The target was a ubiquitin-like domain-containing protein from Percomorphaceae.

Target sequence: MGKIYQVVVHGLRGEKMIIDLCNTEEQMQKMTVLQLKEKIAQRLPESAGEESLRLIFTDKMLDEDSKLLSEYGIQNLSVIHMVIKVPGGLQMSPQPSAL

Starting minibinder sequence: SKEKELYDIIKKEEKAPELFPYMMEIMEKLIREGRRKGKSRETLREYFEDIALVKVNEYLEEQGEESEEEREEEKERLLKIFLRMFDIMEEILQ

Modelled complex:
């Protein structure tokens, strides 16, 4: 059995999950941010899609879906921090109510 | 000036001498890159808040603070300071 390339995903409240990415170096070198987000979203409740994910590696937001993980320096067993944002439901107005 | 205000904040936080310059670098990179990509100030502030939370948590875990209550209080204090610094940096880099 070949090697499995993985990352460790940390949530803000200490949640940890290990995400299997691929099993060859060639695949690892070609993996994109979008593909990582899709794999993480598969492990989350159905209310969280990849568009609701913010991923942070070291000091960088992974906000360019088409960039390769290797361009950010992400390697086997890298730690990725995850923030889940609920779209559209938290802000009814840009101003607080004037009472 | 705004530059003096940032300097004064950093000077007051002598016991975290590595964290503050590091966070300043993150702020500057995030703002400059985000503006180039057309991100709004509100979006960049949200991004920075998320990154700062992660970095403050890591910093406090390394410090080995004794109680969870003390850690949470320091986390809240540091986050408020970093968000103020972000706002100042946004004005400086206009």

All structures and binding effects described here were inferred by computation rather than observed.

The first design combined I26→L + K55→E. In the binder's second helix, I26 had rested against target D59, while K55, in the third, had touched that aspartate and hydrogen-bonded to the backbone of target T58. The predicted outcome was a decline in binding. No reliable pose emerged, plausibly because glutamate brought negative charge beside D59, although the leucine may have contributed.

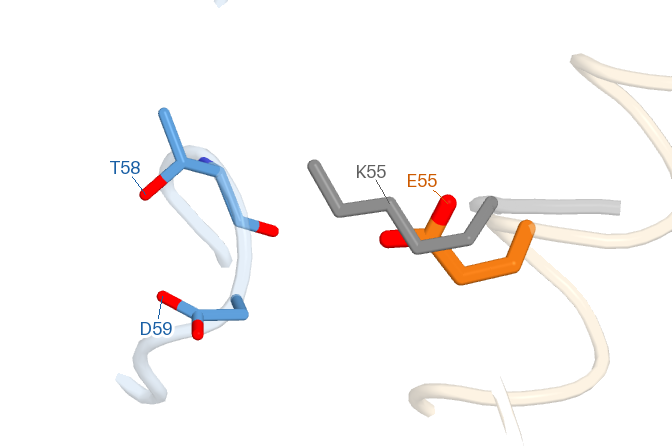
K55→E beside target T58 and D59, with the old side chain in gray, the new in orange and target residues in blue. The close-ups each come from a single predicted structure, whose polar contacts are dashed; the text follows the consensus of the predictions, so the two can differ.

In Y22→R + I81→L, the outgoing tyrosine in the second helix had grazed target D59, and the isoleucine in the fourth had made no lasting contact. Modeling suggested that the binder gained affinity, and this design became the incumbent. R22 also only grazed D59, and L81 stayed off the interface. Arginine may have suited the acidic neighborhood, but the contacts did not establish a cause.

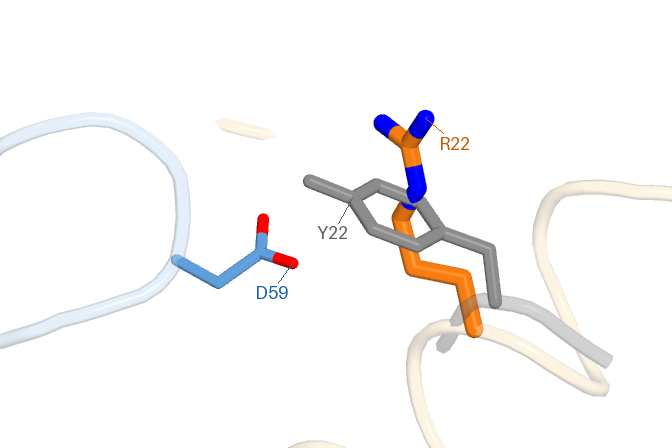
Y22→R with target D59.

K37→E + Y47→F altered a lysine that had formed salt bridges with target D63 and E64, and a third-helix tyrosine that had lain against target R54, M61 and D63. Introduced into the incumbent, the pair produced a large predicted loss in binding. The complex could not be modeled dependably. Charge reversal beside two carboxylates was a likely cause, though the tyrosine hydroxyl was lost too.

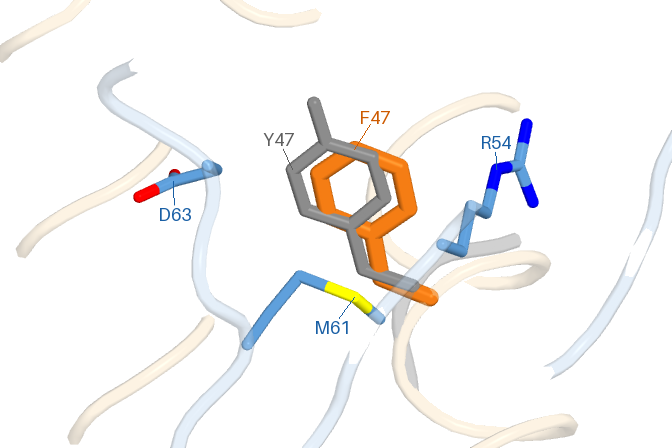
Y47→F with target R54, M61 and D63.

Y47→N + E58→L + E61→K replaced the same tyrosine and two third-helix glutamates, of which E58 had hydrogen-bonded to target H81 and E61 had lacked a steady partner. Predicted affinity came out ahead, and all three replacements were carried forward. N47 hydrogen-bonded to target R54 and D63 while touching M61, L58 lay against target H81, and K61 brushed target G14. The pose shifted, costing binder K37 its salt bridge to target D63, E46 its bridge to target R54, and D50 its contact with target V83. The small amide's ability to both donate and accept hydrogen bonds may have compensated, although its effect was not isolated.

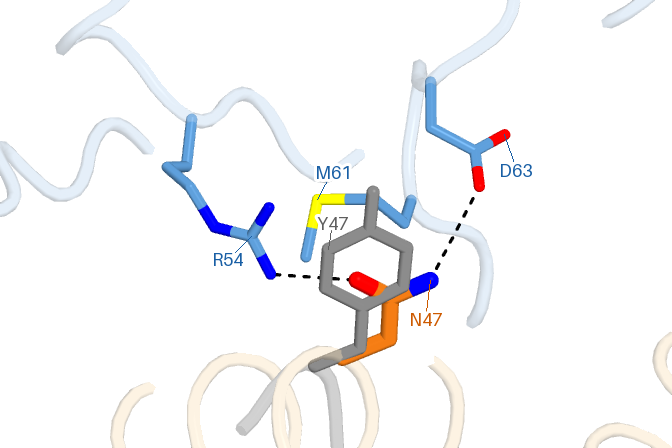
Y47→N with target R54, M61 and D63.

E46→D + I51→G + K55→L also lay in the third helix. E46 had touched target R54, I51 had packed against target I56, and K55 had bonded to the target's T58 backbone and D59 carboxylate. This was likely a far poorer binder than the incumbent, with no credible pose. Glycine removed a hydrophobic side chain and tends to destabilize helices, while leucine could make neither of the lysine's polar bonds.

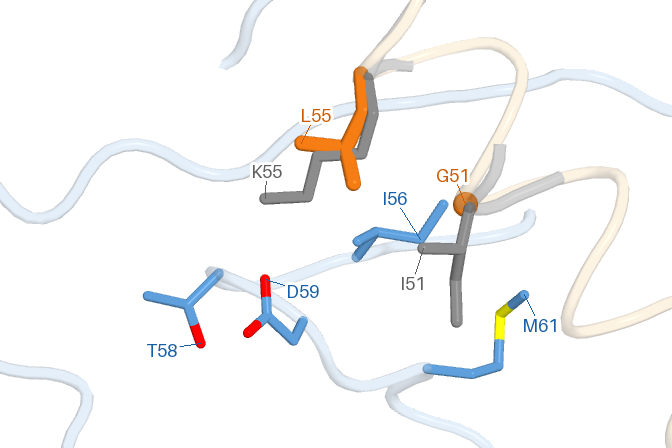
K55→L and I51→G, superposed on the earlier pose, with target I56, T58, D59 and M61.

I51→V + L58→N changed the residues packed against target I56 and H81, respectively. The computed outcome was a steep decline in binding. V51 still reached I56 and also touched target D59, but N58 scarcely met H81. Reduced nonpolar coverage of the histidine was one possible reason, though the valine could have shared responsibility.

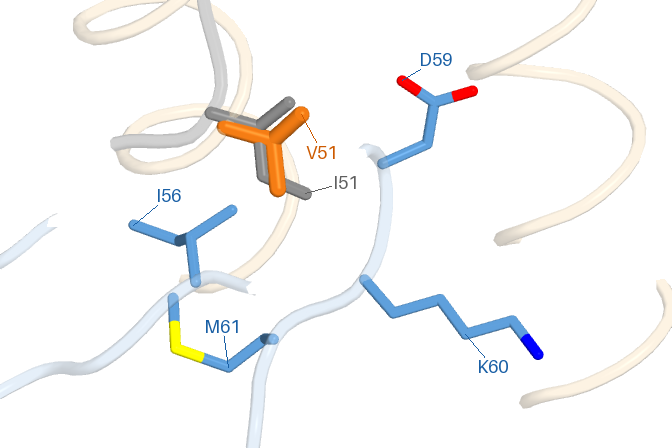
I51→V with target I56, D59, K60 and M61.

E46→F + N47→Q + V54→A involved the glutamate touching target R54, the asparagine bonded to target R54 and D63, and a third-helix valine set against target I56 and H81. Modeling suggested that the binder lost much affinity, and its placement became uncertain. Glutamine may have held its amide too far out, alanine may have underfilled the valine's space, or the phenyl ring may have crowded R54.

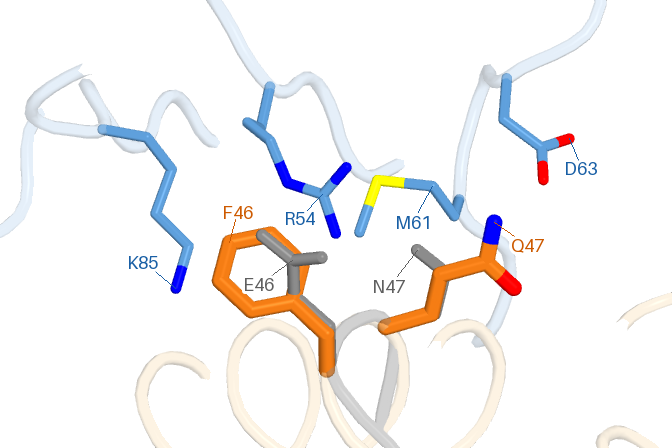
N47→Q and E46→F, superposed on the earlier pose, with target R54, M61, D63 and K85.

In I51→K + V54→L + K61→G, the first two outgoing residues had shared target I56, with V54 also touching target H81, while K61 had skimmed target G14. Together the replacements produced a large loss in predicted binding. No convincing complex formed. A charge on the hydrophobic patch was probably costly, and the bulkier leucine or flexible glycine may have added to the cost.

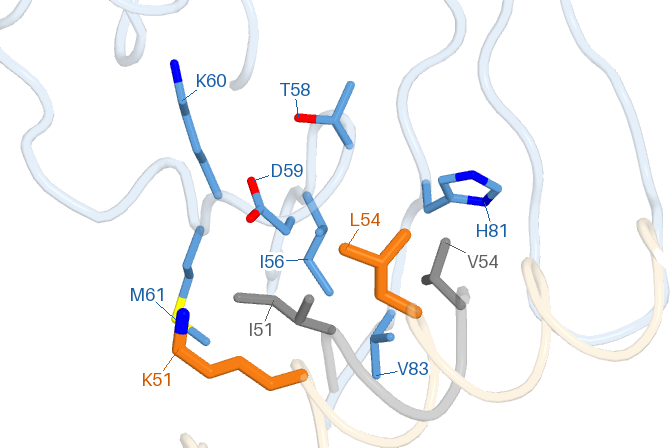
V54→L and I51→K with target I56, T58, D59, K60, M61, H81 and V83.

I51→H + L53→F + N57→L, all in the third helix, changed the contact with target I56 and two contacts with target L12, namely packing by L53 and a hydrogen bond from N57 to its backbone. Expected affinity fell far behind the incumbent's, and the pose was unresolved. Leucine's side chain could not supply that bond, and the two rings may have fitted poorly where aliphatic groups had sat.

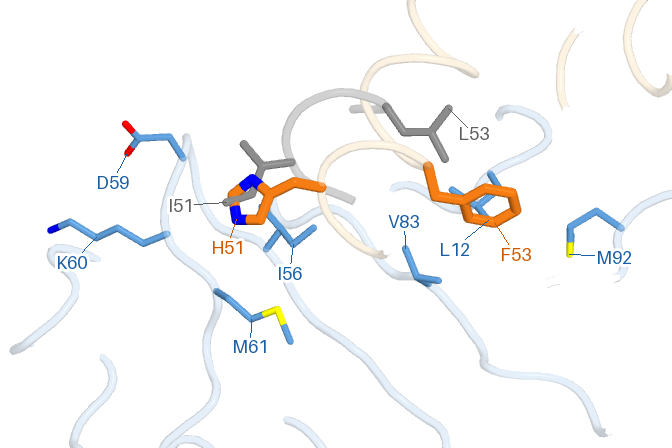
I51→H and L53→F with target L12, I56, D59, K60, M61, V83 and M92.

R22→Y + E49→Q + V54→Q affected an arginine that by then formed a salt bridge with target D59, a glutamate without steady contacts, and the valine against target I56 and H81. The design was predicted to be a much poorer binder and lacked a trustworthy pose. Tyrosine forfeited the charge pair, while Q54 probably put a polar group where nonpolar packing was preferred.

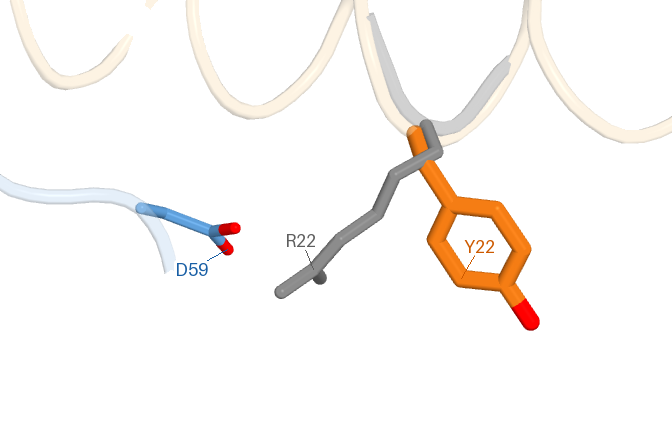
R22→Y, superposed on the earlier pose, with target D59.

D50→Q + K55→N removed two third-helix charges. D50 had paired with target R54 and K85 and touched M61, while K55 had engaged target T58 and D59. The modeled outcome was a sharp decline in binding, with no settled pose. Neutral amides could not reproduce the salt bridges, which probably helped to anchor the helix.

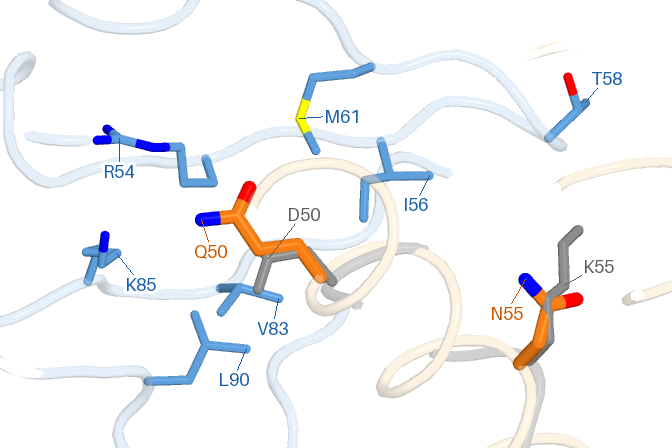
D50→Q and K55→N with target R54, I56, T58, M61, V83, K85 and L90.

E14→K + E46→Q + V54→D changed a loop residue without a steady partner, the glutamate beside target R54, and the valine covering target I56 and H81. Modeling suggested that the binder lost substantial affinity and could no longer be placed reliably. Burying a carboxylate against I56 was a likely penalty, although every design altering V54 had carried other replacements.

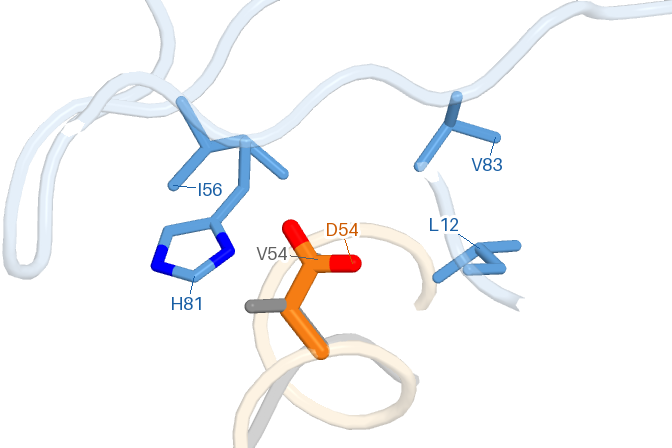
V54→D, superposed on the earlier pose, with target L12, I56, H81 and V83.

In N47→L + K61→F, the asparagine had bonded to target R54 and D63 and touched M61, and the lysine had lightly met target G14. The pair produced a large computed loss in binding and left the pose in doubt. Leucine resembles asparagine in shape but lacks its hydrogen-bonding groups, a plausible explanation that could not be separated from the phenylalanine's effect.

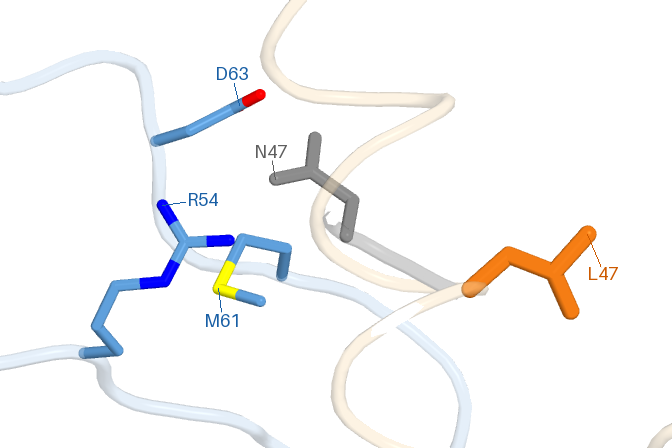
N47→L, superposed on the earlier pose, with target R54, M61 and D63.

P21→R + L30→H + L79→M concerned two second-helix residues and one in the fourth, none in sustained contact with the target. Predicted affinity came out ahead, making this the incumbent. The new residues made no steady contacts either, so the interface offered no explanation, although removing a proline might have steadied the second helix.

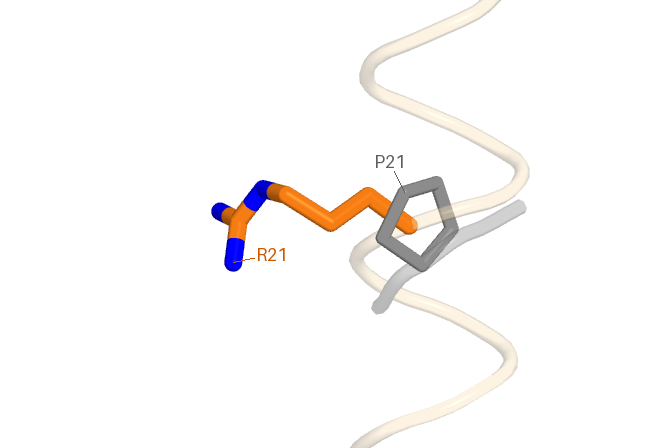
P21→R, with no target residue near enough to be drawn.

I26→A + E33→M + I51→V altered the isoleucines against target D59 and I56, respectively, and a second-helix glutamate salt-bridged to target K60. This was likely a much weaker binder than the incumbent, and no dependable pose was found. Trimming both isoleucines may have loosened the packing just as methionine abolished the charge pair.

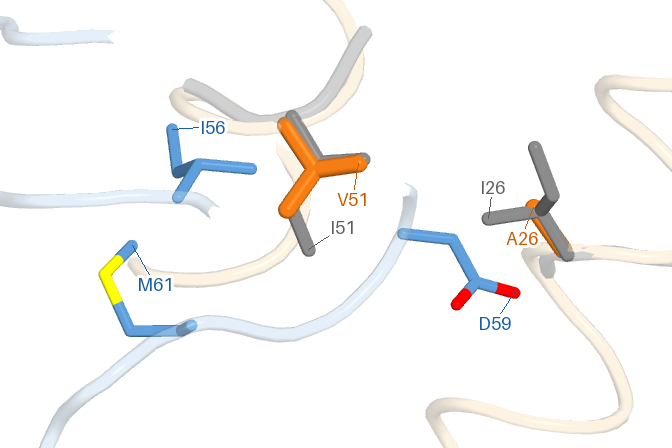
I51→V and I26→A with target I56, D59 and M61.

I26→D + D50→L replaced the isoleucine against target D59 and the aspartate paired with target R54 and K85. The predicted outcome was a severe decline in binding. D26 brought like charge close to D59, and L50 touched target R54, M61 and V83 without salt bridges. Binder K29 gained a bridge to D59, but R22 lost its own, and the hydrogen bonds from binder N47 to target R54 and from K55 to the target's T58 backbone disappeared. Nonpolar contact apparently could not offset the disrupted polar network.

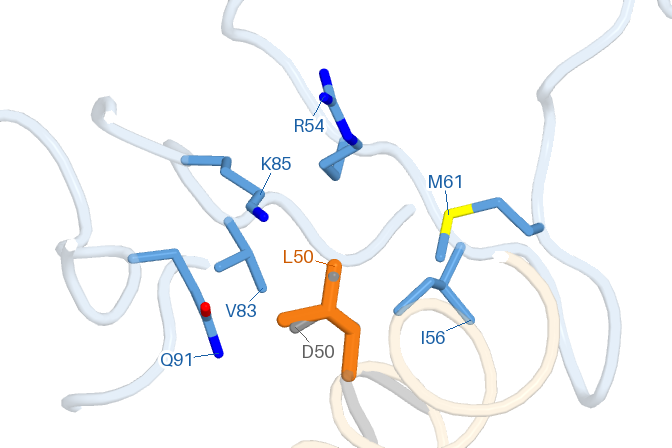
D50→L with target R54, I56, M61, V83, K85 and Q91.

M24→L + E25→K changed neighboring second-helix residues that had no persistent target contacts. Modeling suggested that the binder gained affinity, and both replacements entered the incumbent. Neither new side chain engaged the target steadily. Greater positive charge on the helix facing target D59 might have helped, but the contacts left the gain unexplained.

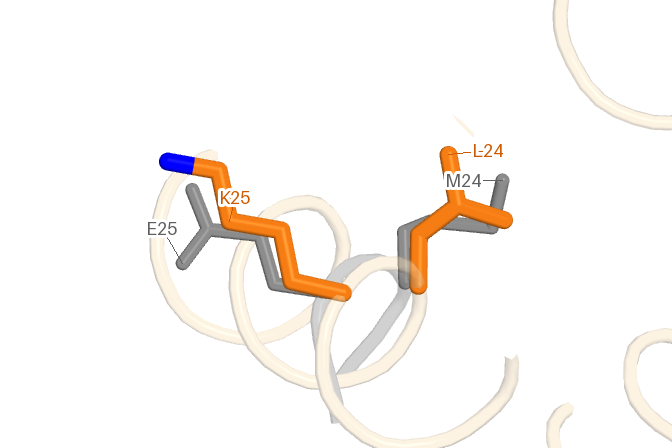
M24→L and E25→K, with no target residue near enough to be drawn.

N47→E + L58→N replaced the asparagine bonded to target R54 and D63 and the leucine against target H81. Introduced into the incumbent, they produced a predicted loss in binding. E47 still touched target M61 but lost the hydrogen bonds and placed its charge near D63, while N58 again only grazed H81. Binder K37 regained its bridge to D63, and I51 took up contact with M61 as D50 lost it. Repulsion and thinner packing probably outweighed these gains.

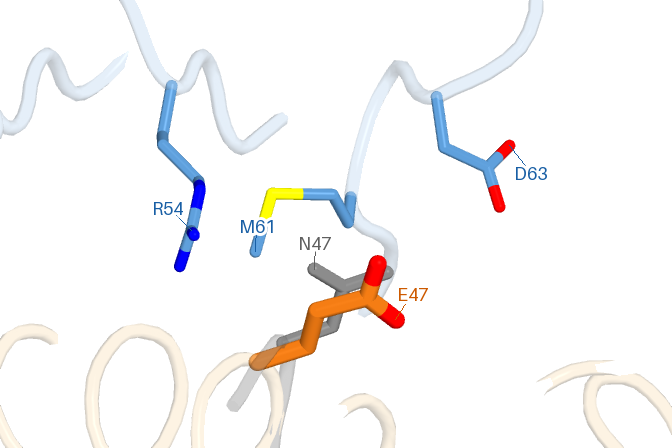
N47→E with target R54, M61 and D63.

The best design overall was therefore the incumbent formed by M24→L + E25→K, which also retained P21→R + Y22→R + L30→H + Y47→N + E58→L + E61→K + L79→M + I81→L. It was predicted to bind far better than the starting design, with a confidently modeled interface.

Final sequence: SKEKELYDIIKKEEKAPELFRRMLKIMEKHIREGRRKGKSRETLRENFEDIALVKVNLYLKEQGEESEEEREEEKERLMKLFLRMFDIMEEILQ

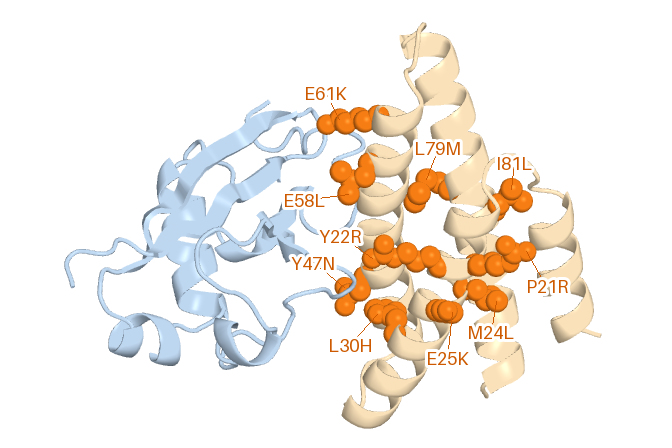
The final complex, with the target in pale blue, the binder in pale orange and side chains differing from the start as orange spheres.

The predictions favored a binder whose third helix laid aliphatic side chains across the target's strands and an adjoining loop, with I51 on target I56, V54 and L58 on target H81, and L53 on target L12. Around this patch they favored complementary polar groups. Binder D50 paired with target R54 and K85, and the short amide of N47 bridged target R54 and D63. Target D59 was met by binder R22, K55 and the nonpolar I26, with K55 also bonding to the target's T58 backbone. At the rim, binder E33, K37 and K39 paired with target K60, E64 and D63, respectively.

Because replacements always came in groups, these preferences remained inferences. The predictions argued against acidic residues facing target D59, D63 or E64, against neutralizing binder positions 50 and 55, against a longer or nonpolar substitute for N47, and against changing the size or polarity of the aliphatic residues at 51 and 54.